Antibody mutations against a PRC-barrel domain protein from Halobacteriales

The surface this antibody covers is a patch of strands and loops on a PRC-barrel domain-containing protein from Halobacteriales, where acidic and basic side chains lie among hydrophobic ones. Every structure here is computed and every binding outcome is inferred from those structures, with nothing measured.

The target sequence is MVAQFTDRHLGKRVVDHNGVEVGTVDDVRNGDLYVKVGPDADSETLSELHWDGTVNKEVHRLPDQYVSDITDTTVRITI

The starting antibody Fv is VH: EVKLEESGGGLVQPGGSMKLSCVASRFPFSNSTMNWVRQSPEKGLEWVAQINFKYFGYATHYAESVKGRFTISRDDSKSSVYLQMNNLRAEDTGIYYCTGGSFSNWGQGTLVTVSA VL: DIVMTQAAPSVPVTPGESVSISCRSSKSLLDSEGDTDLYWFLQRPGQSPQLLIYRASTRESGVPDRFSGSGSGTAFTLRISRVEAEDVGVYYCMQDTEVPFTFGAGTKLELK

Folding the sequences together gives this model.
Amino acid sequence: MVAQFTDRHLGKRVVDHNGVEVGTVDDVRNGDLYVKVGPDADSETLSELHWDGTVNKEVHRLPDQYVSDITDTTVRITI
Amino acid sequence: EVKLEESGGGLVQPGGSMKLSCVASRFPFSNSTMNWVRQSPEKGLEWVAQINFKYFGYATHYAESVKGRFTISRDDSKSSVYLQMNNLRAEDTGIYYCTGGSFSNWGQGTLVTVSA
Amino acid sequence: DIVMTQAAPSVPVTPGESVSISCRSSKSLLDSEGDTDLYWFLQRPGQSPQLLIYRASTRESGVPDRFSGSGSGTAFTLRISRVEAEDVGVYYCMQDTEVPFTFGAGTKLELK
């Protein structure tokens, strides 16, 4: 998958491999998805994404290597 | 529209205490990190304290100048963040803003004056 | 602590002209996720700070496109093209790469 996402994905739910919501697509910039972490996000998933090692940002860049599938409503990640 | 509204400021003597409140409306408060930032003519804008949301264990951070004297807290059921200020000093004088949404939203500010 | 330096305390400008405001950080603002954690705010007289730019170059929603941010690492610029009277105020840069979050001292934009 080539890293050139567009803003058509704004607002989609980001889900882990089990379908558990991590957050929502908040922004698309330079072809990268940016995800606002949701209240139900699993702490192990956040750690695997390395989103727990920065000053506690609400919005994080999702590297395209983690994206496994995109539907009309969701972005699924490998983690 | 998003609204953050601070309250609780006023005049206080050195060594005194004061508690500020900030109420959010139409704001996704429960998954937002909240900050207090103050402003004075002498120091300009100065970050004071941060409190995270539930998934980050409500972790708090403080500017060194206020550590041990100020306590940030939140009540998600009331969409409110608080700043308890103890042992106030003249250099704590300023306008105190609450801000969230990665600094995209700011309240109008509440004035705290510490004077003998 | 990361020191944010805005060397110019004020910048005079004629309406309709362009102006640049500089900010430097004592340490790189590139975070572990690859973002540059640099913000620009405008504080108009009597008002709260207003976010203009985040991630060094991304305009906040509702901010006119005459505002643009650039720079990376430790050196940053806010450019305002075709300055209008409503752009008068104090411009602050800020970092949230690490605690404590720190602001520049501000640069006042004045009409001449």

Antibody residues carry H: for the heavy chain or L: for the light, and target residues have no prefix. Numbering runs sequentially along each chain rather than following an antibody scheme.

1. In which direction does H:T33N push predicted binding? Upward. This CDR-H1 threonine hydrogen-bonds to E58 through its backbone. Asparagine keeps that bond, rests against E58 and adds a bond to the backbone of N56, probably because its amide reaches farther than a hydroxyl. Although L:D35 loses its salt bridge to K57, this becomes the best design so far.

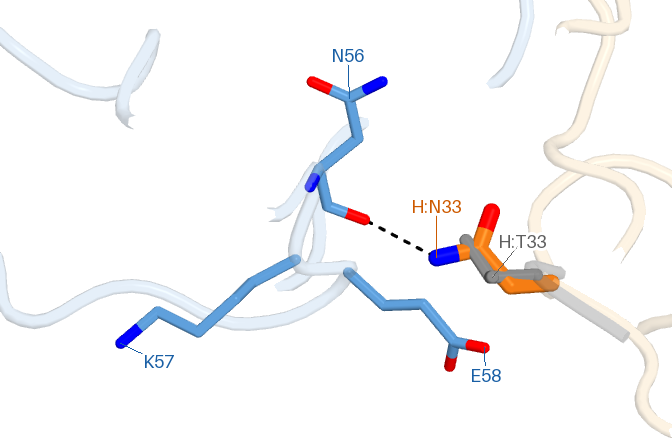
H:T33N beside N56, K57 and E58, with the old side chain gray, the new one orange and target residues blue. Here and below, any dashes link polar atoms that lie close in one sampled model; the discussion ignores those that don't recur across predictions.

2. Does L:T58S leave modelled binding better or worse than in the best design so far? Better. Threonine and serine both lie against R29 from CDR-L2, so the direct contact explains little. Nearby L:Y54 gains a hydrogen bond to R29, which removing a methyl group may make easier. The mutation stays.

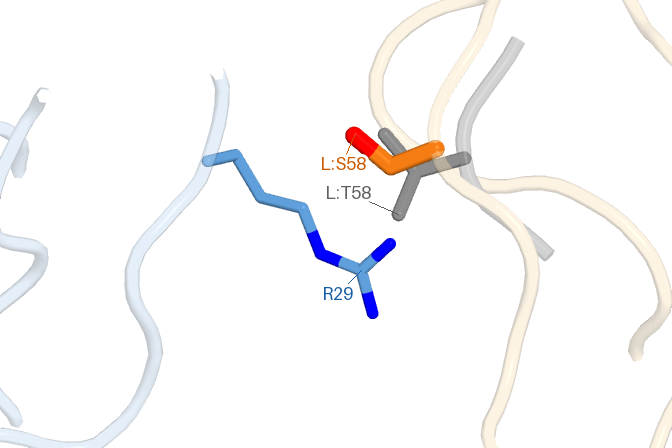
L:T58S beside R29.

3. Do H:G101N and L:D96L together help, hurt or make no difference? They hurt predicted binding and are dropped. In CDR-H3, asparagine presses against E58, which glycine only grazes. In CDR-L3, leucine keeps the aspartate's faint contact with V55 but loses the one with K57. Removing an acid near that lysine may be costly, though either mutation could be responsible.

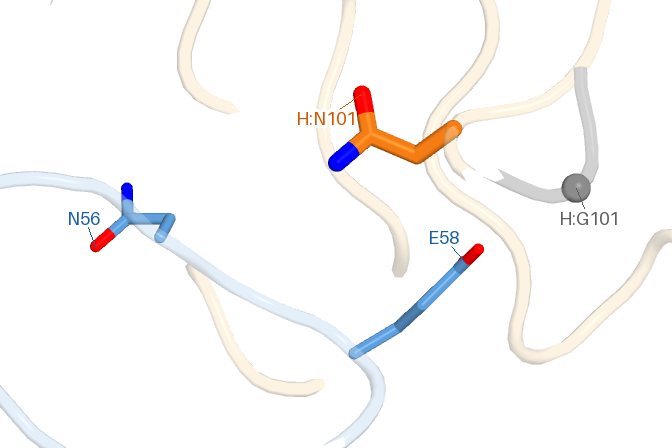
H:G101N with N56 and E58.

4. Is the target expected to be held more firmly with H:S102R and L:E33L? No, far less firmly, and neither is kept. The CDR-H3 serine's hydrogen bonds to E58 give way to an arginine salt bridge with D26. The CDR-L1 glutamate bonds to H60 and R61, whereas leucine merely leans on V55 and H60. The new contacts seem a poor trade for that polar network.

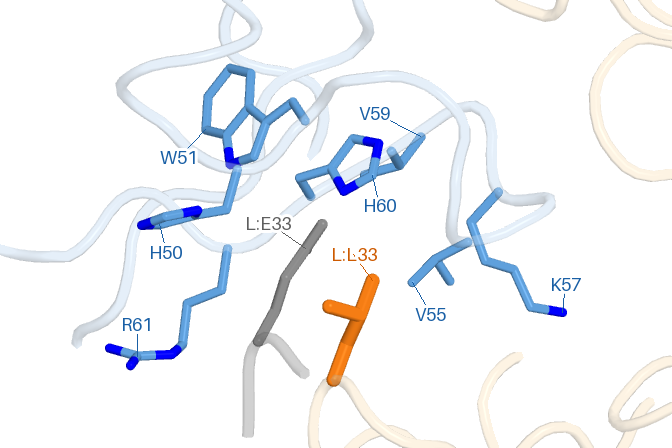
L:E33L among V55, K57, H60 and R61.

5. Following H:Y55F and L:S32N, how does the variant compare with the best design so far? It is predicted to bind better, and both carry forward. In CDR-H2, phenylalanine keeps the tyrosine's contacts with A41, S43 and L46 but leaves V37. In CDR-L1, asparagine bonds to the backbone of H50, where serine has no lasting contact. That bond is a plausible source of the gain, though the pairing leaves the credit open.

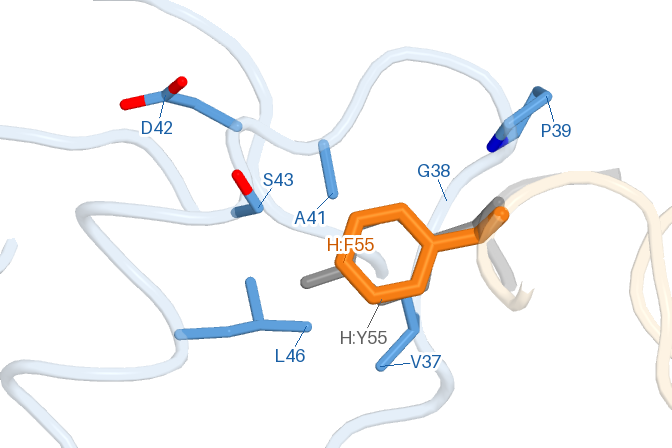
H:Y55F near V37, A41, S43 and L46.

6. Should H:N33H and H:F55M go into affinity maturation? Yes, they raise predicted binding and are adopted. Histidine preserves the asparagine's bonds to N56 and E58 and also lies against both, as suits a flat ring that can hydrogen-bond. Methionine covers A41, S43 and L46 as phenylalanine does, suggesting that this spot needs no aromatic ring.

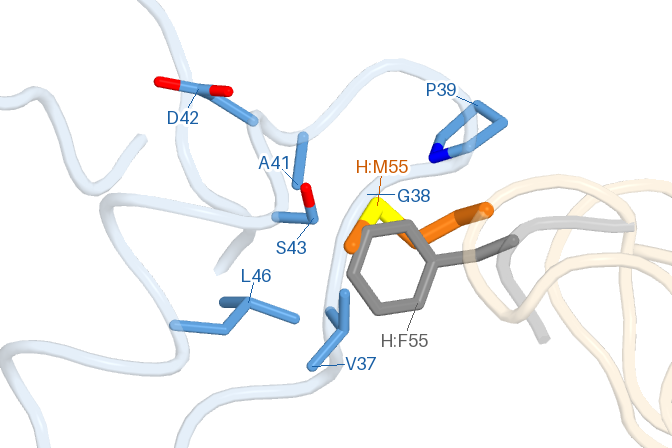
H:F55M near A41, S43 and L46.

7. Which way does H:S32R move computed binding? Sharply downward, so the serine stays. This small CDR-H1 residue only brushes K36 and E58. Arginine forms a salt bridge with E58 but brings its positive charge close to K36, and the neighboring hydrogen bonds rearrange, with H:N31 losing one to K36. Repulsion and crowding probably outweigh the bridge.

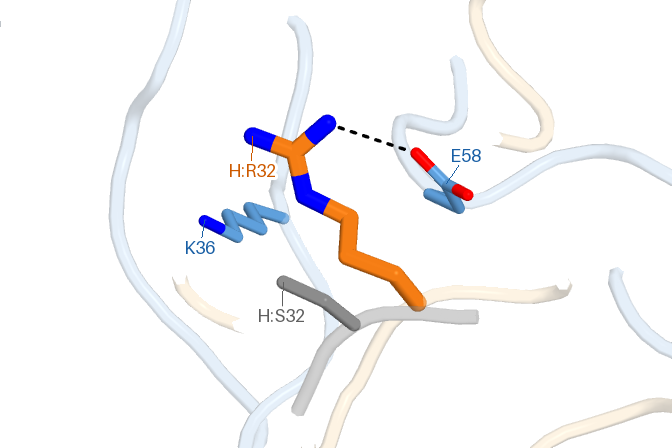
H:S32R with K36 and E58.

8. Is the modelled grip better or worse with H:S30M and H:H33Q? Far worse, and both CDR-H1 mutations are discarded. Methionine, like serine, hardly reaches P39. Glutamine retains the histidine's hydrogen bonds but lies against K57 instead of N56, while H:N52 loses a bond to N56 and H:S102 one to E58. A flexible chain may organize this region less well than a ring, but these modest shifts do not fully explain so large a drop.

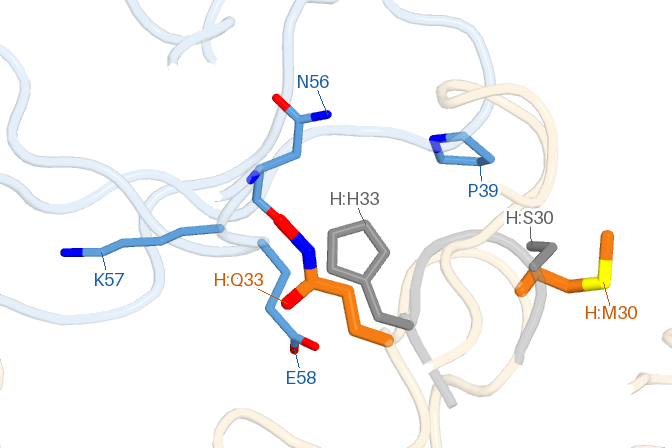
H:H33Q and H:S30M with P39, N56, K57 and E58.

9. How would you rate H:F56W with L:F101W? They hurt predicted binding badly and are set aside. In CDR-H2, tryptophan keeps L46 but exchanges the phenylalanine's contacts with V37 and N56 for one with D52. In CDR-L3, it adds N56 to the existing V55 contact. The hydrogen bonds around N56 reshuffle, suggesting that at least one of the larger rings fits poorly.

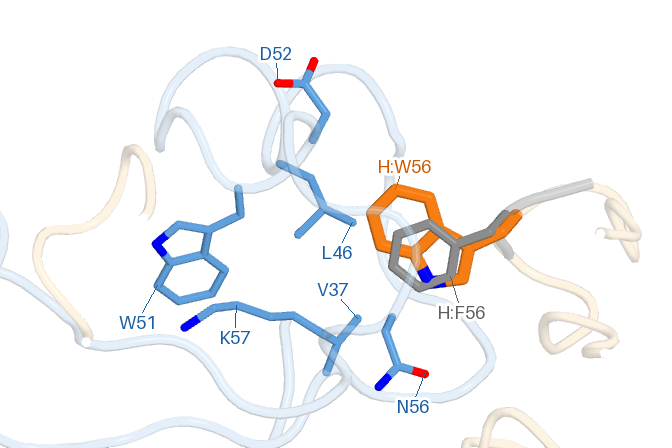
H:F56W among V37, L46, D52 and N56.

10. I'm curious: do H:M55A and H:F103L give a firmer predicted hold? Yes, and this variant becomes the best design so far. Alanine gives up S43 and L46, keeps A41 and forms a backbone-to-backbone hydrogen bond with P39, perhaps because the loop can settle closer. In CDR-H3, leucine grazes N56, where phenylalanine makes no stable contact. H:H33 switches its bond from the backbone of N56 to that of K57, and H:N35 now bonds to N56. Either mutation could drive the gain.

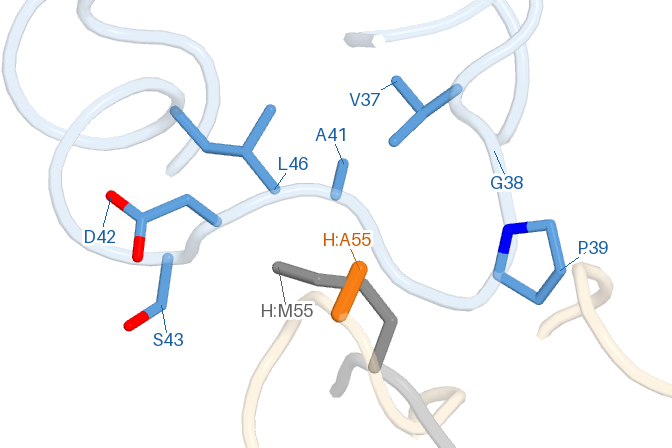
H:M55A near P39, A41, S43 and L46.

11. How does binding compare after H:F53V and L:D37Y? It is computed to be far worse, so neither stays. The CDR-H2 phenylalanine covers V37 and P39, which the shorter valine fails to reach, and the H:A55 bond to P39 disappears. In CDR-L1, tyrosine lies against K57 but removes a negative charge near it. Both lost hydrophobic cover and lost charge are plausible causes.

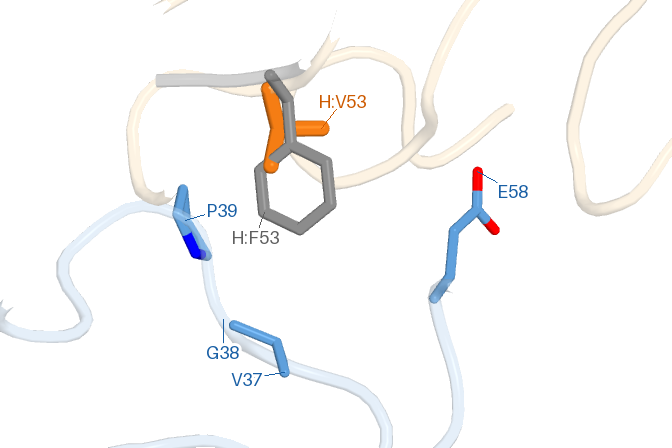
H:F53V with V37, G38, P39 and E58.

12. Do H:K54R and H:S102D deserve a place in the next round? They are optional, since predicted binding is about the same, and they are left out. In CDR-H2, arginine preserves the lysine's salt bridge with D40. Aspartate loses the serine's bonds to N56 and E58 and sets a negative charge beside E58. The contacts do not explain why this is tolerated, but it cautions against blaming the fourth variant's drop on the lost serine bonds alone.

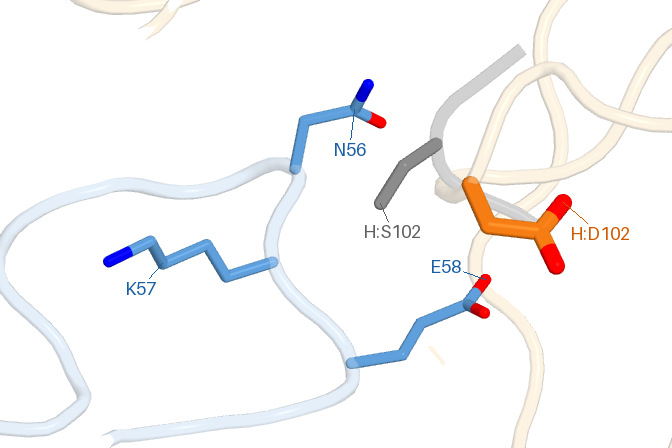
H:S102D beside N56, K57 and E58.

13. Where do L:D96R and L:T97Q take predicted binding? Downward, and both CDR-L3 mutations are dropped. The aspartate now touches and hydrogen-bonds to N56, while arginine bonds to its backbone and bridges to E58. Glutamine loses the threonine's faint contact with T54. H:N35 lets go of N56 and H:Q50 of V55, so the long arginine may be disturbing its neighbors.

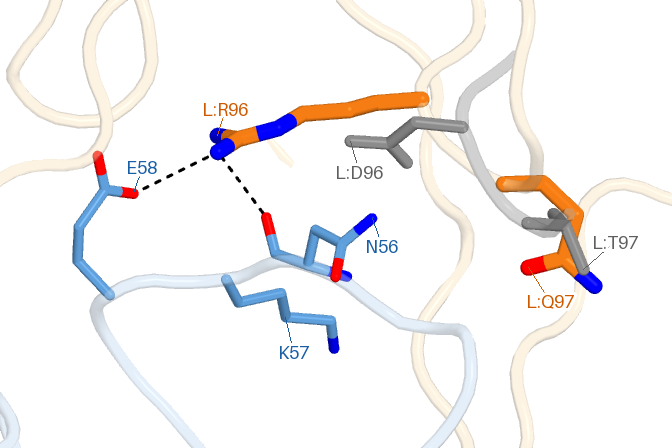
L:D96R and L:T97Q with N56, K57 and E58.

14. Tell me whether H:N31D and H:L103W make expected binding better or worse. Neither, as it looks about equal, and the best design so far stands. In CDR-H1, aspartate trades the asparagine's bond to the V37 backbone for a salt bridge and backbone bond with K36, still touching P39. Tryptophan meets N56 more fully than leucine, but adjacent H:S102 loses its bonds to N56 and E58. Gains and losses may cancel.

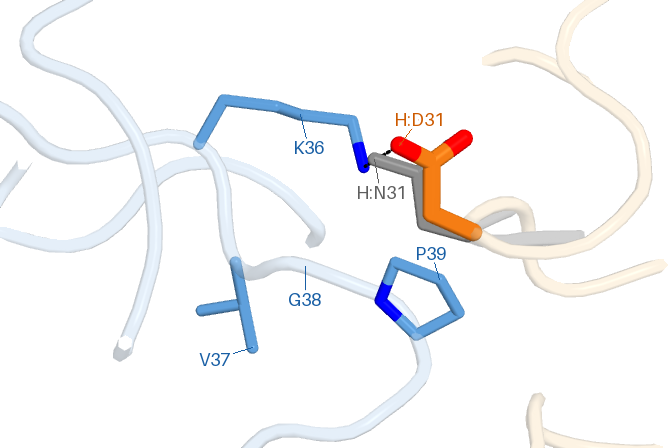
H:N31D with K36, V37, G38 and P39.

15. Does H:F56K help, hurt or do nothing? It hurts modelled binding and is not kept. Lysine still touches L46 and hydrogen-bonds to H60 and the backbones of W51 and K57, but it abandons the phenylalanine's contact with V37. L:E33 also loses a bond to R61. The new polar bonds apparently cannot repay putting a charge in a hydrophobic spot.

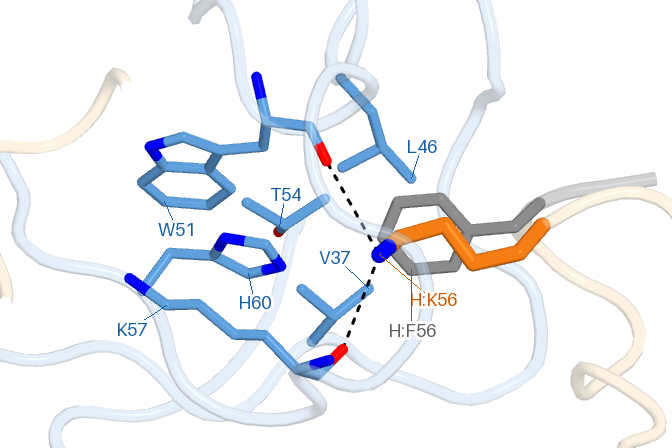
H:F56K among V37, L46, W51, K57 and H60.

The overall best is the tenth variant, which differs from the start by H:T33H, H:Y55A, H:F103L, L:S32N and L:T58S. It is predicted to bind far better than the starting antibody, with a confidently modelled interface.

Its sequence is VH: EVKLEESGGGLVQPGGSMKLSCVASRFPFSNSHMNWVRQSPEKGLEWVAQINFKAFGYATHYAESVKGRFTISRDDSKSSVYLQMNNLRAEDTGIYYCTGGSLSNWGQGTLVTVSA VL: DIVMTQAAPSVPVTPGESVSISCRSSKSLLDNEGDTDLYWFLQRPGQSPQLLIYRASSRESGVPDRFSGSGSGTAFTLRISRVEAEDVGVYYCMQDTEVPFTFGAGTKLELK

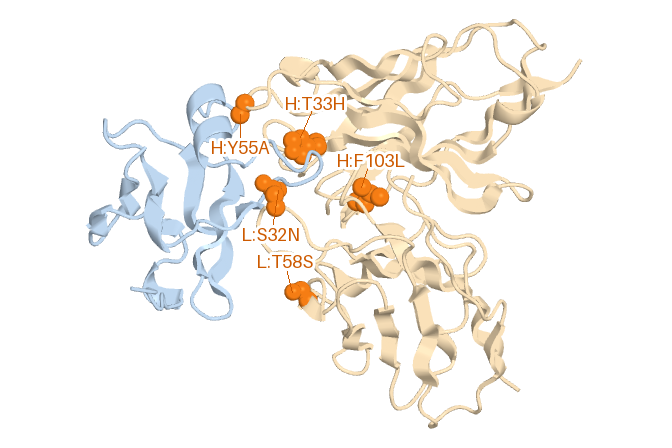
The whole final complex, with the target pale blue, the antibody pale orange and side chains that differ from the start as orange spheres.

So what does this target want? Along V55 to E58, the predictions favor compact hydrogen-bonding partners: histidine at H:33, supported by H:N35, H:Q50, H:N52 and L:D96. Over V37, P39 and L46 they favor phenylalanines at H:53 and H:56, while alanine suffices at H:55 and either lysine or arginine at H:54 pairs with D40. On the light chain, the favored design sets the acids L:D31, L:E33 and L:D35 around K57, with L:E33 also holding H60 and R61. It adds asparagine at L:32 for the H50 backbone and prefers serine to threonine at L:58.

The predictions argue against arginine at H:32, beside K36, and lysine at H:56. More tentatively, since these come in pairs, they disfavor removing the acids at L:33, L:37 or L:96, putting glutamine at H:33, shrinking H:F53, and enlarging H:F56 and L:F101. On this surface, a new salt bridge seems worth little if it unsettles the contacts around it.